Researcher: What surface of the target does this nanobody cover? The target is an arabinose operon regulatory protein from Eubacteriales, possibly just one domain of it.

Target sequence: MGTSNEYEQIFKRIISELQRCQDNYEEMLVLLLRHLLISFHRELTREHILKNEYLDHEMDNAVTFFRENYNQNINIDDYAASRGMSVSWFIRNFKKYTGSTPMQFIVGIRINNAQMLLETTTYSINEISKIVGYDNQLYFSRLFHKWKGYSPREYRKLRNKF

Starting nanobody: QVQLQESGGGLVQAGGSLRLTCALSERLDNSYVLGWFRQPPGKEREFVASLILLVGYKHYTDSVKGRFTISRDNAENTLYLQMNSLKTEDTAVYYCAAVNRGRGWTIEDYDYWGQGTQVTVSS

Here is the predicted structure of the unmutated complex.
């Protein structure tokens, strides 16, 4: 909106009223100030709405990107930079939006997908680790154990008994 | 029984693009693995790409990485292969394939096959 030009015109009228001091100039100044305050309030309200829409859009984009690319090597700093966001702002708002930091969110997707593969397929533990984005099976197994309470091999044995 | 039908093949100049479509006879749940294979003239059918629906994992043969993209439209019951930066070596009959609860790495892993669509890349 061309609000900077609108504010400039209002200020010019205020200055003119103060210079001329015509009949009822005080009341005209009150009206001009009221107009300015209403215009400013409208600008702030619009900015808040647009800011909230921007925030939701960027967080939804991030969620979608992580769900589609969870098994890739994702650098959170590079992602934030590619979207024109500071890293700290992104992490803070992503955590508010999803309940997790970006890295915790990605790991959660990987571990949940690994669990589904362990339950429903015959892929080896090594194959599953690579499918969900880990080259190092030992690291994957330790991480899975941390998140699920069992190693991948133990988890599969428990599911097969039932 | 799942039936598959490829379309979208044709003649294209090197460097061009094509999108292959595989129409599926029914909506496949996430236990399926979907794939694309190709048979170059005078050669055996070879693996191109696979999609593990359960976890959205995409795997490509080395010669097509970065140029080809496998994807699925569940609403239209359709598997796609987007082929960019085509080379004469990509000339082949392309087949889509599917398997329920299979691994999806090799030709032997797949149970259901389409009839094939010809892709010809001219220099």
């Amino acid at each position: 909106m061309g609000t900077s030009n609108e504010y400039e015109q209002i200020f010019k009228r205020i200055i003119s009223e103060l210079q001329r001091c015509q009949d009822n100039y005080e009341e005209m100044l009150v009206l001009l100030l009221r107009h300015l305050l209403i215009s400013f309030h409208r600008e702030l309200t619009r900015e808040h709405i647009l800011k909230n829409e921007y925030l939701d859009h960027e967080m939804d984009n991030a969620v979608t990107f992580f769900r589609e690319n969870y098994n890739q090597n994702i650098n959170i700093d590079d992602y934030a930079a590619s979207r024109g966001m500071s890293v700290s702002w992104f992490i803070r708002n992503f955590k508010k939006y999803t309940g997790s930091t970006p890295m915790q969110f990605i790991v959660g997707i990987r571990i949940n997908n690994a669990q589904m593969l362990l339950e429903t397929t015959t892929y080896s533990i090594n194959e599953i680790s690579k499918i969900v984005g880990y080259d190092n099976q030992l690291y994957f197994s330790r991480l899975f154990h941390k998140w699920k309470g069992y190693s991948p091999r133990e988890y599969r044995k428990l599911r097969n008994k039932f | 029984q799942v039936q598959l039908q490829e379309s979208g093949g044709g003649l294209v100049q090197a460097g061009g693009s094509l999108r292959l479509t595989c129409a599926l006879s029914e909506r496949l749940d996430n236990s399926y693995v979907l794939g694309w294979f190709r048979q170059p003239p005078g050669k055996e059918r070879e693996f191109v790409a696979s999609l593990i629906l359960l976890v959205g994992y995409k795997h490509y043969t080395d010669s097509v990485k970065g140029r080809f993209t496998i994807s699925r439209d569940n609403a239209e019951n359709t598997l796609y292969l987007q082929m960019n930066s085509l080379k004469t070596e990509d000339t082949a009959v392309y087949y889509c394939a599917a398997v329920n609860r299979g691994r999806g790495w090799t030709i032997e892993d797949y149970d259901y096959w389409g009839q094939g669509t010809q892709v010809t890349v001219s220099s």

Modeller: It covers a patch of helices and adjoining loops. The target's helical Met116, Leu117 and Ile131 and the loop residue Tyr123 offer nonpolar surface, while Asn113 and Glu127 offer polar partners. The nanobody meets them with its CDR2 and CDR3 loops. Every structure here is computed, and every statement about binding is inferred from those structures, with nothing measured. Numbering is sequential along each chain and follows no antibody scheme.

Researcher: With the starting nanobody as the working design, what does Arg101Lys in CDR3 do?

Modeller: It is predicted to be tolerated, with no real change in binding. Arg101 only grazes the target's Thr120, and lysine keeps the positive charge without making any lasting contact. The position seems peripheral, and the working design keeps its arginine.

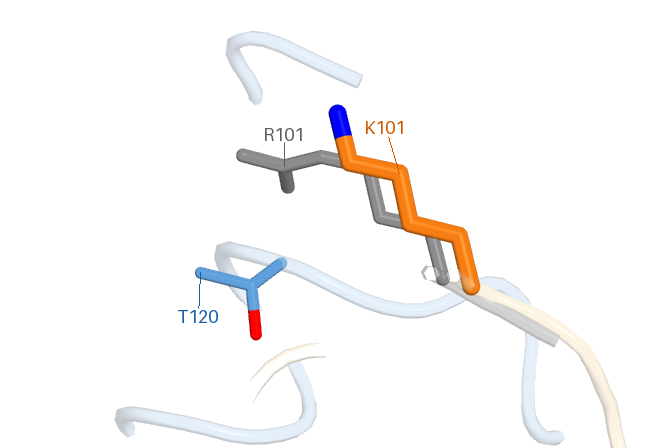
Arg101Lys beside target Thr120, with the old side chain gray, the new one orange and target residues blue. Only one of the repeated predictions is pictured each time, with dashes for its possible hydrogen bonds; some don't hold up in repeat predictions, and the text doesn't count them.

Researcher: And Arg101Gln + Gly102Asp in the same loop?

Modeller: Predicted affinity falls sharply. The original residues merely brush the target's Thr120 and Tyr123, respectively, yet the variant has no reliable placement. Those light contacts don't explain so large a loss. The loop may need glycine's flexibility or suffer from the shift toward negative charge, but neither swap is isolated.

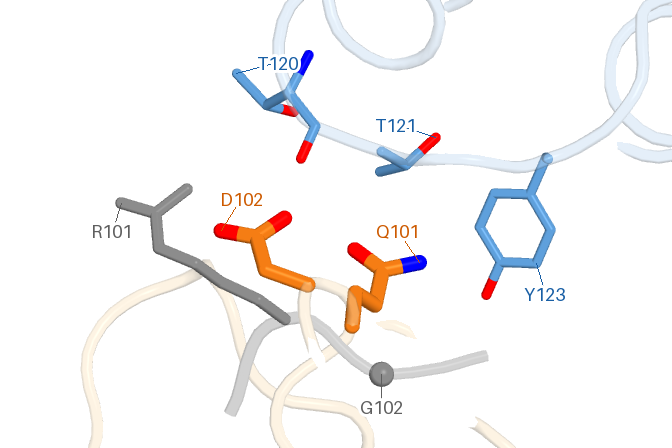
Arg101Gln + Gly102Asp overlaid on the earlier pose, with target Thr120, Thr121 and Tyr123.

Researcher: What about Ile52Tyr in CDR2?

Modeller: It is predicted to be severely damaging. Ile52 rests against the target's Tyr123 and Ile131, and with tyrosine no convincing complex emerges. A large ring tipped with a hydroxyl probably fits this nonpolar space badly.

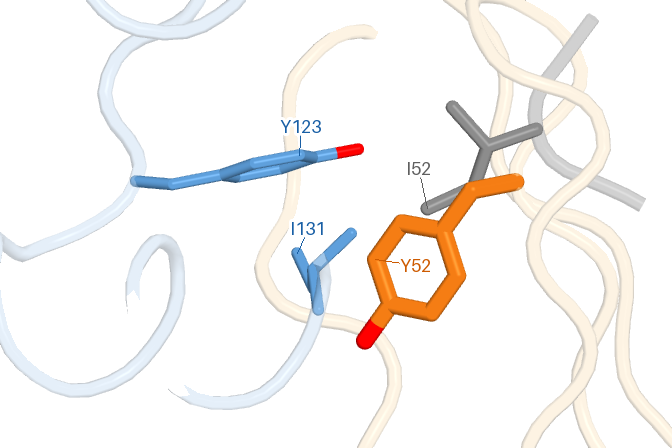
Ile52Tyr with target Tyr123 and Ile131.

Researcher: How does the smaller Ile52Thr fare?

Modeller: This is also a far poorer predicted binder, with an uncertain position on the target. Threonine branches as isoleucine does, but it is shorter and polar, so it likely covers the target's Tyr123 and Ile131 less well.

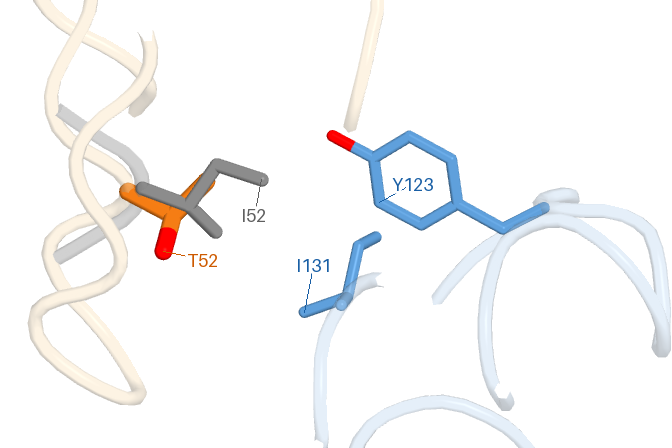
Ile52Thr overlaid on the earlier pose, with target Tyr123 and Ile131.

Researcher: What happens with Tyr57Arg + Gly102Pro, one swap in each loop?

Modeller: The pair is predicted to weaken binding greatly. Tyr57 lies against the target's Ile131 and Gly102 skims its Tyr123, whereas the variant finds no dependable arrangement. Arginine brings charge to a nonpolar contact and proline restricts the CDR3 backbone, so either could be responsible.

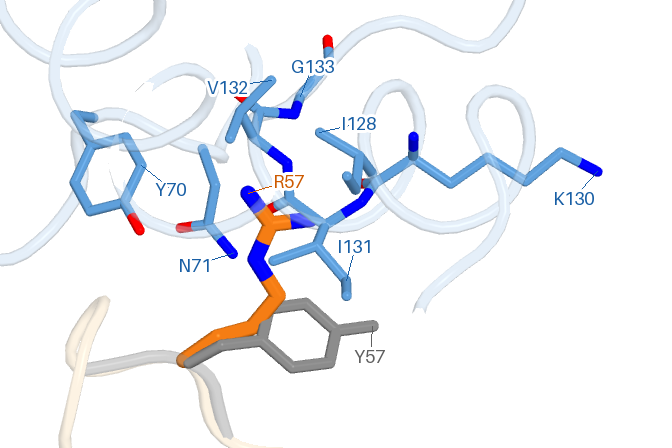
Tyr57Arg overlaid on the earlier pose, with target residues including Tyr70, Asn71, Lys130 and Ile131.

Researcher: What does Val55Asn do in CDR2?

Modeller: Predicted affinity drops steeply. Val55 nestles against the target's Asn113 and Leu117, while its backbone hydrogen-bonds to target Tyr70. The variant's contacts cannot be trusted. Burying an amide there may cost its bonds to water without supplying replacements.

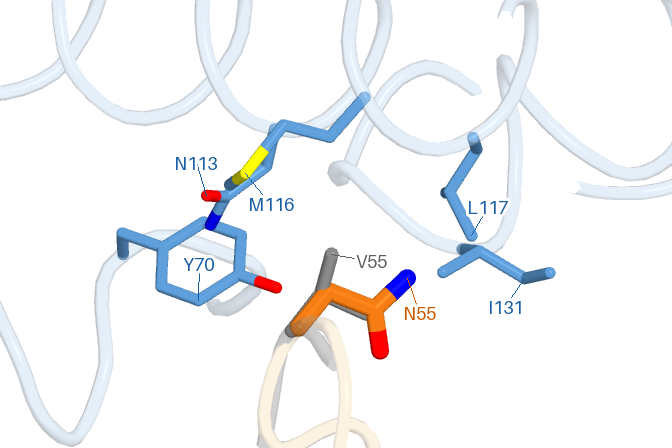
Val55Asn overlaid on the earlier pose, with target residues including Tyr70, Asn113 and Leu117.

Researcher: And next door, Leu54Gln?

Modeller: That swap is predicted to be very damaging. Leu54 leans on the target's Met116 and Leu117, and with glutamine the binding geometry becomes unclear. The two side chains are similar in size, which suggests that polarity suits this greasy stretch of helix poorly.

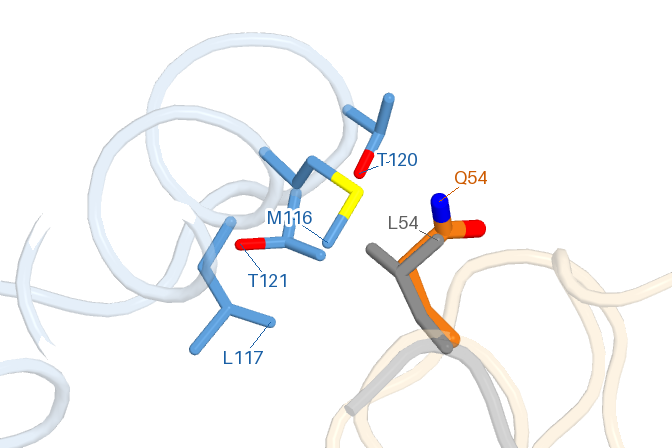
Leu54Gln with target Met116, Leu117, Thr120 and Thr121.

Researcher: How does Val55Pro compare with the working design?

Modeller: It is a much poorer predicted binder and has no settled placement. Proline is nonpolar, but it lacks a backbone NH and constrains the loop. That could disrupt both valine's backbone bond to the target's Tyr70 and its fit against target Asn113 and Leu117.

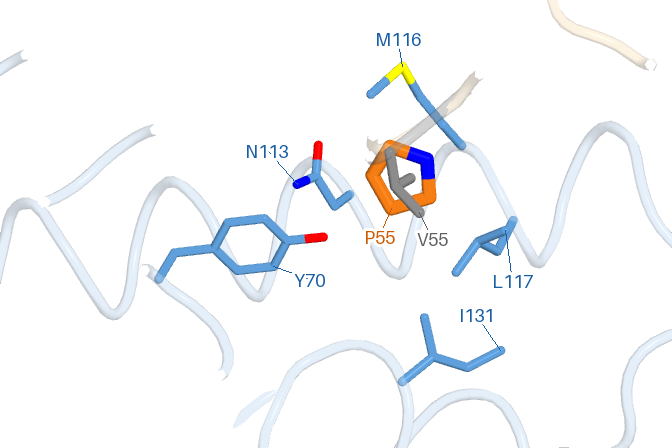
Val55Pro overlaid on the earlier pose, with target residues including Tyr70, Asn113 and Leu117.

Researcher: Ile52Val + Val55Leu keeps both positions aliphatic. What is the outcome?

Modeller: Predicted affinity falls a long way, and no clear complex forms. Position 52 loses a carbon where it meets the target's Tyr123 and Ile131, and position 55 gains one against target Asn113 and Leu117. Shape appears to matter as well as greasiness, though this trial cannot say at which position.

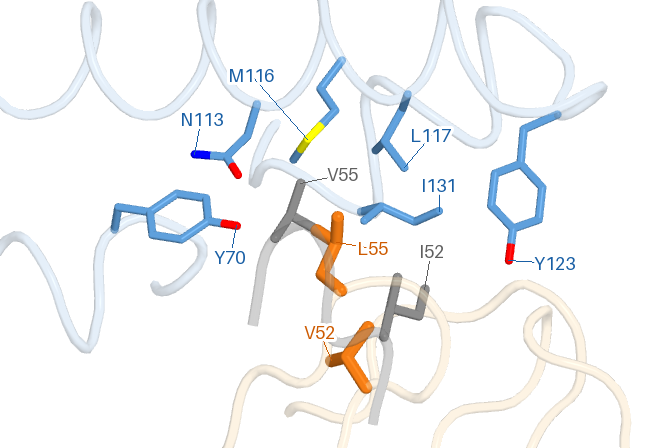
Ile52Val + Val55Leu with target residues including Asn113, Leu117, Tyr123 and Ile131.

Researcher: What about Leu54Phe + Arg103Asp?

Modeller: Together they are predicted to weaken binding severely. In CDR3, Arg103 forms a salt bridge with the target's Glu127, hydrogen-bonds to the backbone of Thr122, and meets Tyr123 through packing and a backbone hydrogen bond. The variant cannot be placed reliably. Aspartate would be expected to repel Glu127, but the bulkier residue at binder position 54 may contribute.

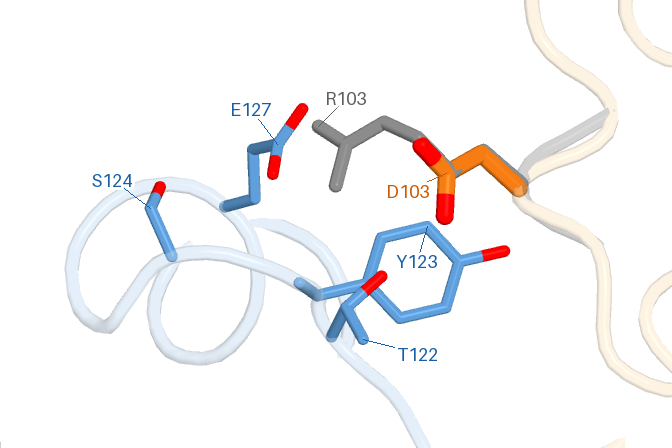
Arg103Asp overlaid on the earlier pose, with target Thr122, Tyr123, Ser124 and Glu127.

Researcher: And Leu54Gly + Tyr57His, both in CDR2?

Modeller: The result is a far poorer predicted binder, with no well-defined interface. Glycine removes the side chain that covers the target's Met116 and Leu117, and histidine offers a smaller, more polar ring to its Ile131. Lost nonpolar contact is a plausible cause, though the two effects can't be separated.

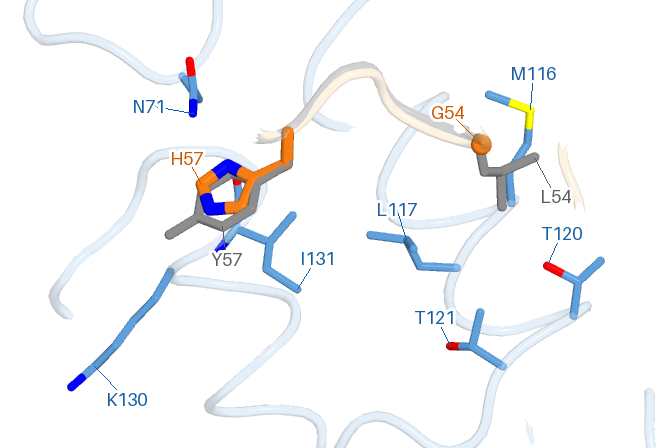
Leu54Gly + Tyr57His overlaid on the earlier pose, with target residues including Met116, Leu117 and Ile131.

Researcher: What does Leu54Phe + Arg103Lys give?

Modeller: Predicted affinity falls, though less than with Leu54Phe + Arg103Asp. Phe54 keeps contact with the target's Met116 but loses Leu117. Lys103 retains the salt bridge to target Glu127 and the packing and backbone bond with Tyr123, but rests against Thr122 without arginine's hydrogen bond. Since both variants carry Phe54, the comparison favors lysine over aspartate, probably for its charge. The remaining deficit could come from either swap.

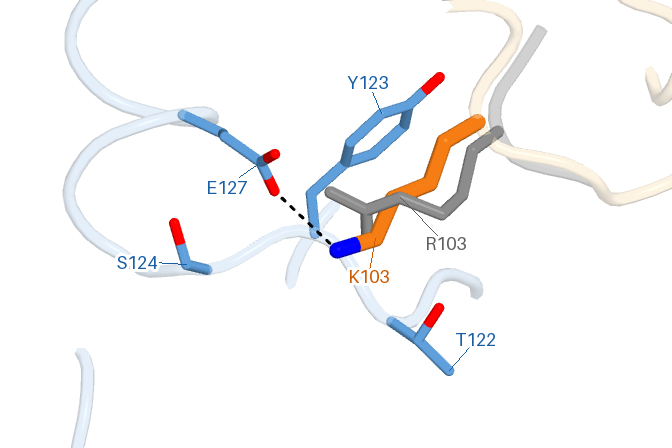
Arg103Lys with target Thr122, Tyr123, Ser124 and Glu127.

Researcher: How about enlarging two neighbors with Leu54Trp + Val55Ile?

Modeller: That is predicted to be highly damaging. The original pair fits against the target helix bearing Asn113, Met116 and Leu117, and the larger pair yields no credible docking. Crowding by one or both is a reasonable guess.

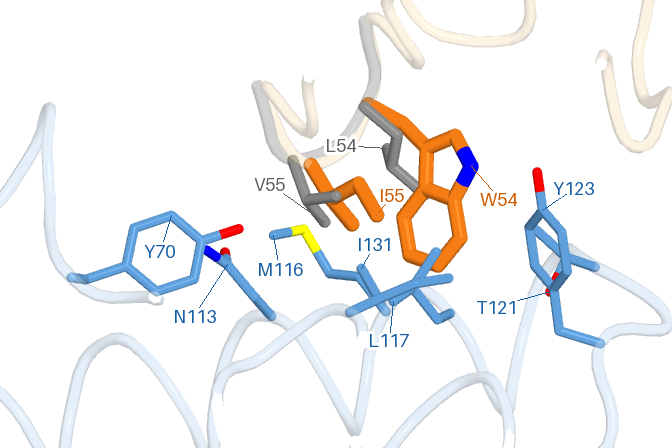
Leu54Trp + Val55Ile overlaid on the earlier pose, with target residues including Asn113, Met116 and Leu117.

Researcher: What does Trp105Tyr do in CDR3?

Modeller: It is predicted to weaken binding greatly. Trp105 spans the target's Tyr123 and Ile131 and hydrogen-bonds to its Glu127, while the tyrosine variant's placement is doubtful. Tyrosine is also aromatic and can donate a hydrogen bond, so tryptophan's breadth and geometry seem to matter.

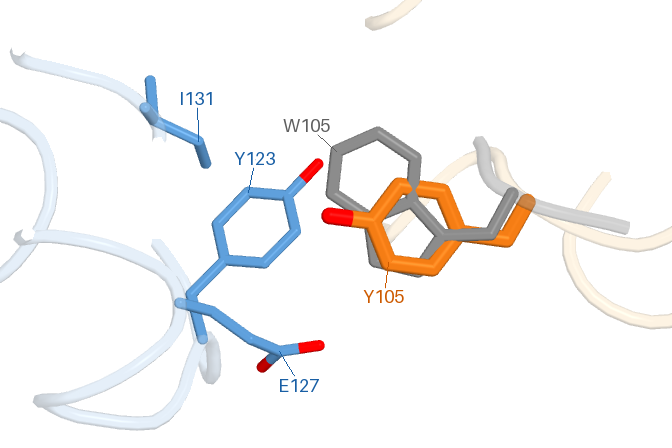
Trp105Tyr with target Tyr123, Glu127 and Ile131.

Researcher: Back in CDR2, what about Ile52Glu?

Modeller: Predicted affinity plunges, leaving no trustworthy complex. Glutamate would put a charge where isoleucine meets the target's Tyr123 and Ile131, and burying a carboxylate without a partner is likely to be costly.

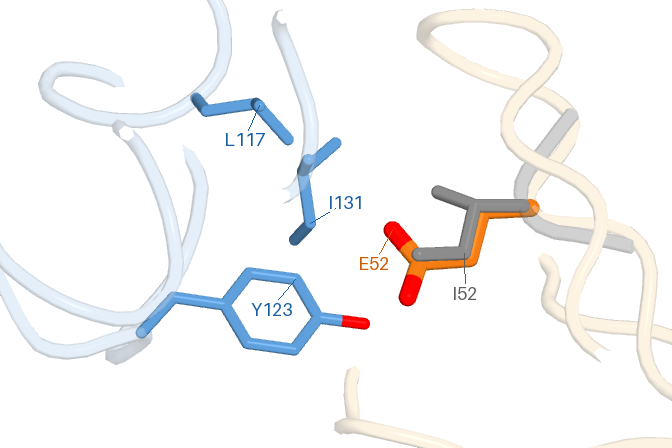
Ile52Glu overlaid on the earlier pose, with target Leu117, Tyr123 and Ile131.

Researcher: And Trp105Ile?

Modeller: It makes a much poorer predicted binder, whose interface is unresolved. Isoleucine's side chain cannot hydrogen-bond to the target's Glu127 and offers less surface to its Tyr123 and Ile131. Taken with the tyrosine result, this suggests a need for the large indole ring.

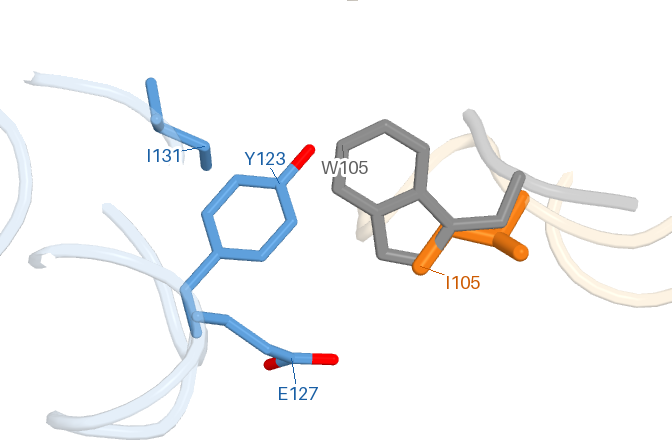
Trp105Ile with target Tyr123, Glu127 and Ile131.

Researcher: What happens with Ile52Leu + Tyr57Ala?

Modeller: The pair is predicted to strengthen binding greatly, and it replaces the starting sequence as the working design. Leu52 still meets the target's Tyr123 and Ile131, and Ala57 still touches Ile131. The gains appear at the binder's unchanged Lys58, which now hydrogen-bonds to the backbone of target Glu68 and makes backbone hydrogen bonds with Asn71 and Gln72.

Some contacts go: the binder's Leu54 leaves target Leu117, and target Tyr123 loses its backbone bond with Arg103 and its packing with Trp105. Removing the tyrosine ring may let CDR2 settle closer to the target loop, or leucine's different branching may reseat it. Neither swap appears alone, so the credit belongs to the pair.

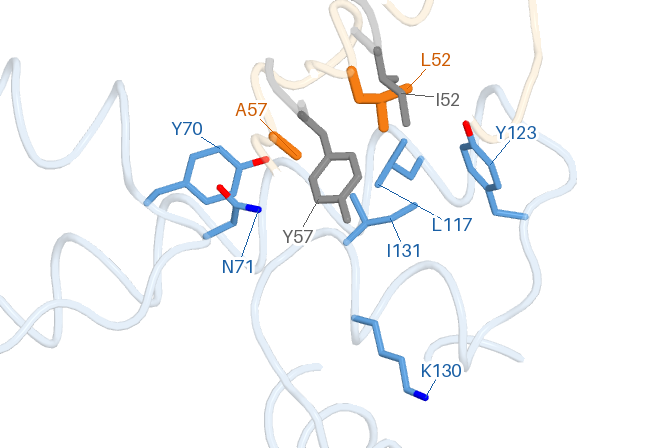
Ile52Leu + Tyr57Ala with target residues including Tyr70, Asn71, Tyr123 and Ile131.

Researcher: On that background, what does His59Leu do in CDR2?

Modeller: It is predicted to be advantageous and joins the working design. Both side chains contact the target's Ile131, but leucine is wholly nonpolar and probably suits it better. Elsewhere, the binder's Val55 picks up target Met116 and its Trp105 regains target Tyr123, which suggests a small adjustment across the interface.

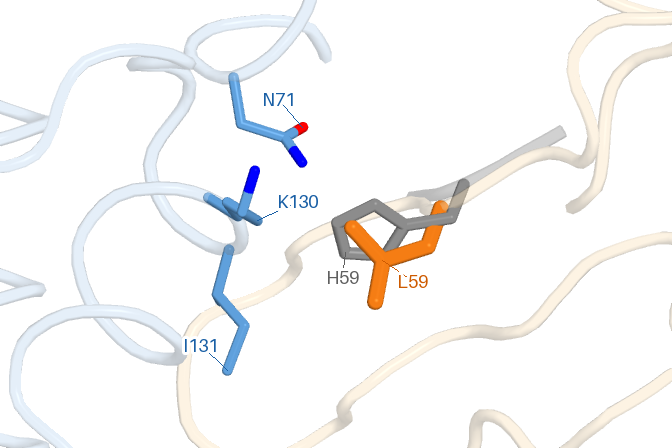
His59Leu with target Asn71, Lys130 and Ile131.

Researcher: Which design comes out best overall?

Modeller: The one carrying Ile52Leu + Tyr57Ala + His59Leu. It is a far better predicted binder than the start, and its interface is modelled with confidence.

Final sequence: QVQLQESGGGLVQAGGSLRLTCALSERLDNSYVLGWFRQPPGKEREFVASLLLLVGAKLYTDSVKGRFTISRDNAENTLYLQMNSLKTEDTAVYYCAAVNRGRGWTIEDYDYWGQGTQVTVSS

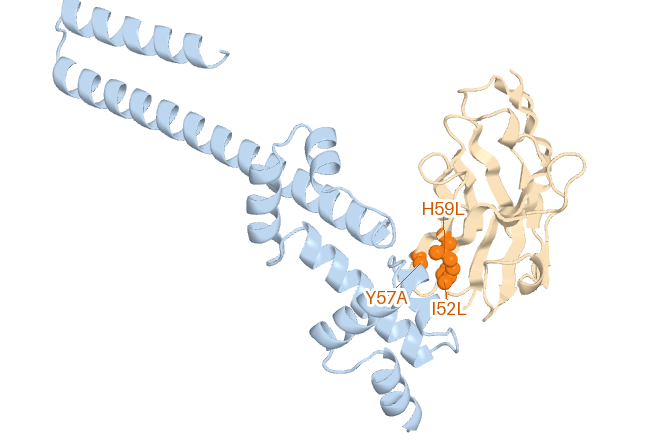
The whole final complex, with the target pale blue, the binder pale orange and side chains that differ from the start as orange spheres.

Researcher: So what does this target want from a binder?

Modeller: The predictions favor closely fitted nonpolar side chains around the target's Ile131: leucine at binder positions 52 and 59, tryptophan at 105 and, in company with Leu52, a small alanine at 57. Leu52 and Trp105 also cover target Tyr123. Against the helix bearing the target's Met116 and Leu117, they favor the binder's modestly sized Leu54 and Val55.

Around that core, they favor a positive residue at binder position 103, with arginine the best supported, to pair with target Glu127. They also favor loops positioned for backbone hydrogen bonds, from the binder's Val55 to target Tyr70 and Asn113, from its Lys58 to target Asn71 and Gln72, and from its Gly102 to target Tyr123. The framework's Tyr60 adds packing against target Gln72.

The predictions argue against polar or charged side chains at binder positions 52, 54 and 55, tyrosine at 52, proline at 55, and smaller substitutes for Trp105. Bulky rings at 54, an acid at 103 and replacements for Gly102 also look unfavorable, though that evidence comes from paired swaps. Even small changes in aliphatic shape can accompany large shifts in predicted affinity, so the core appears to need a close fit as much as nonpolar chemistry.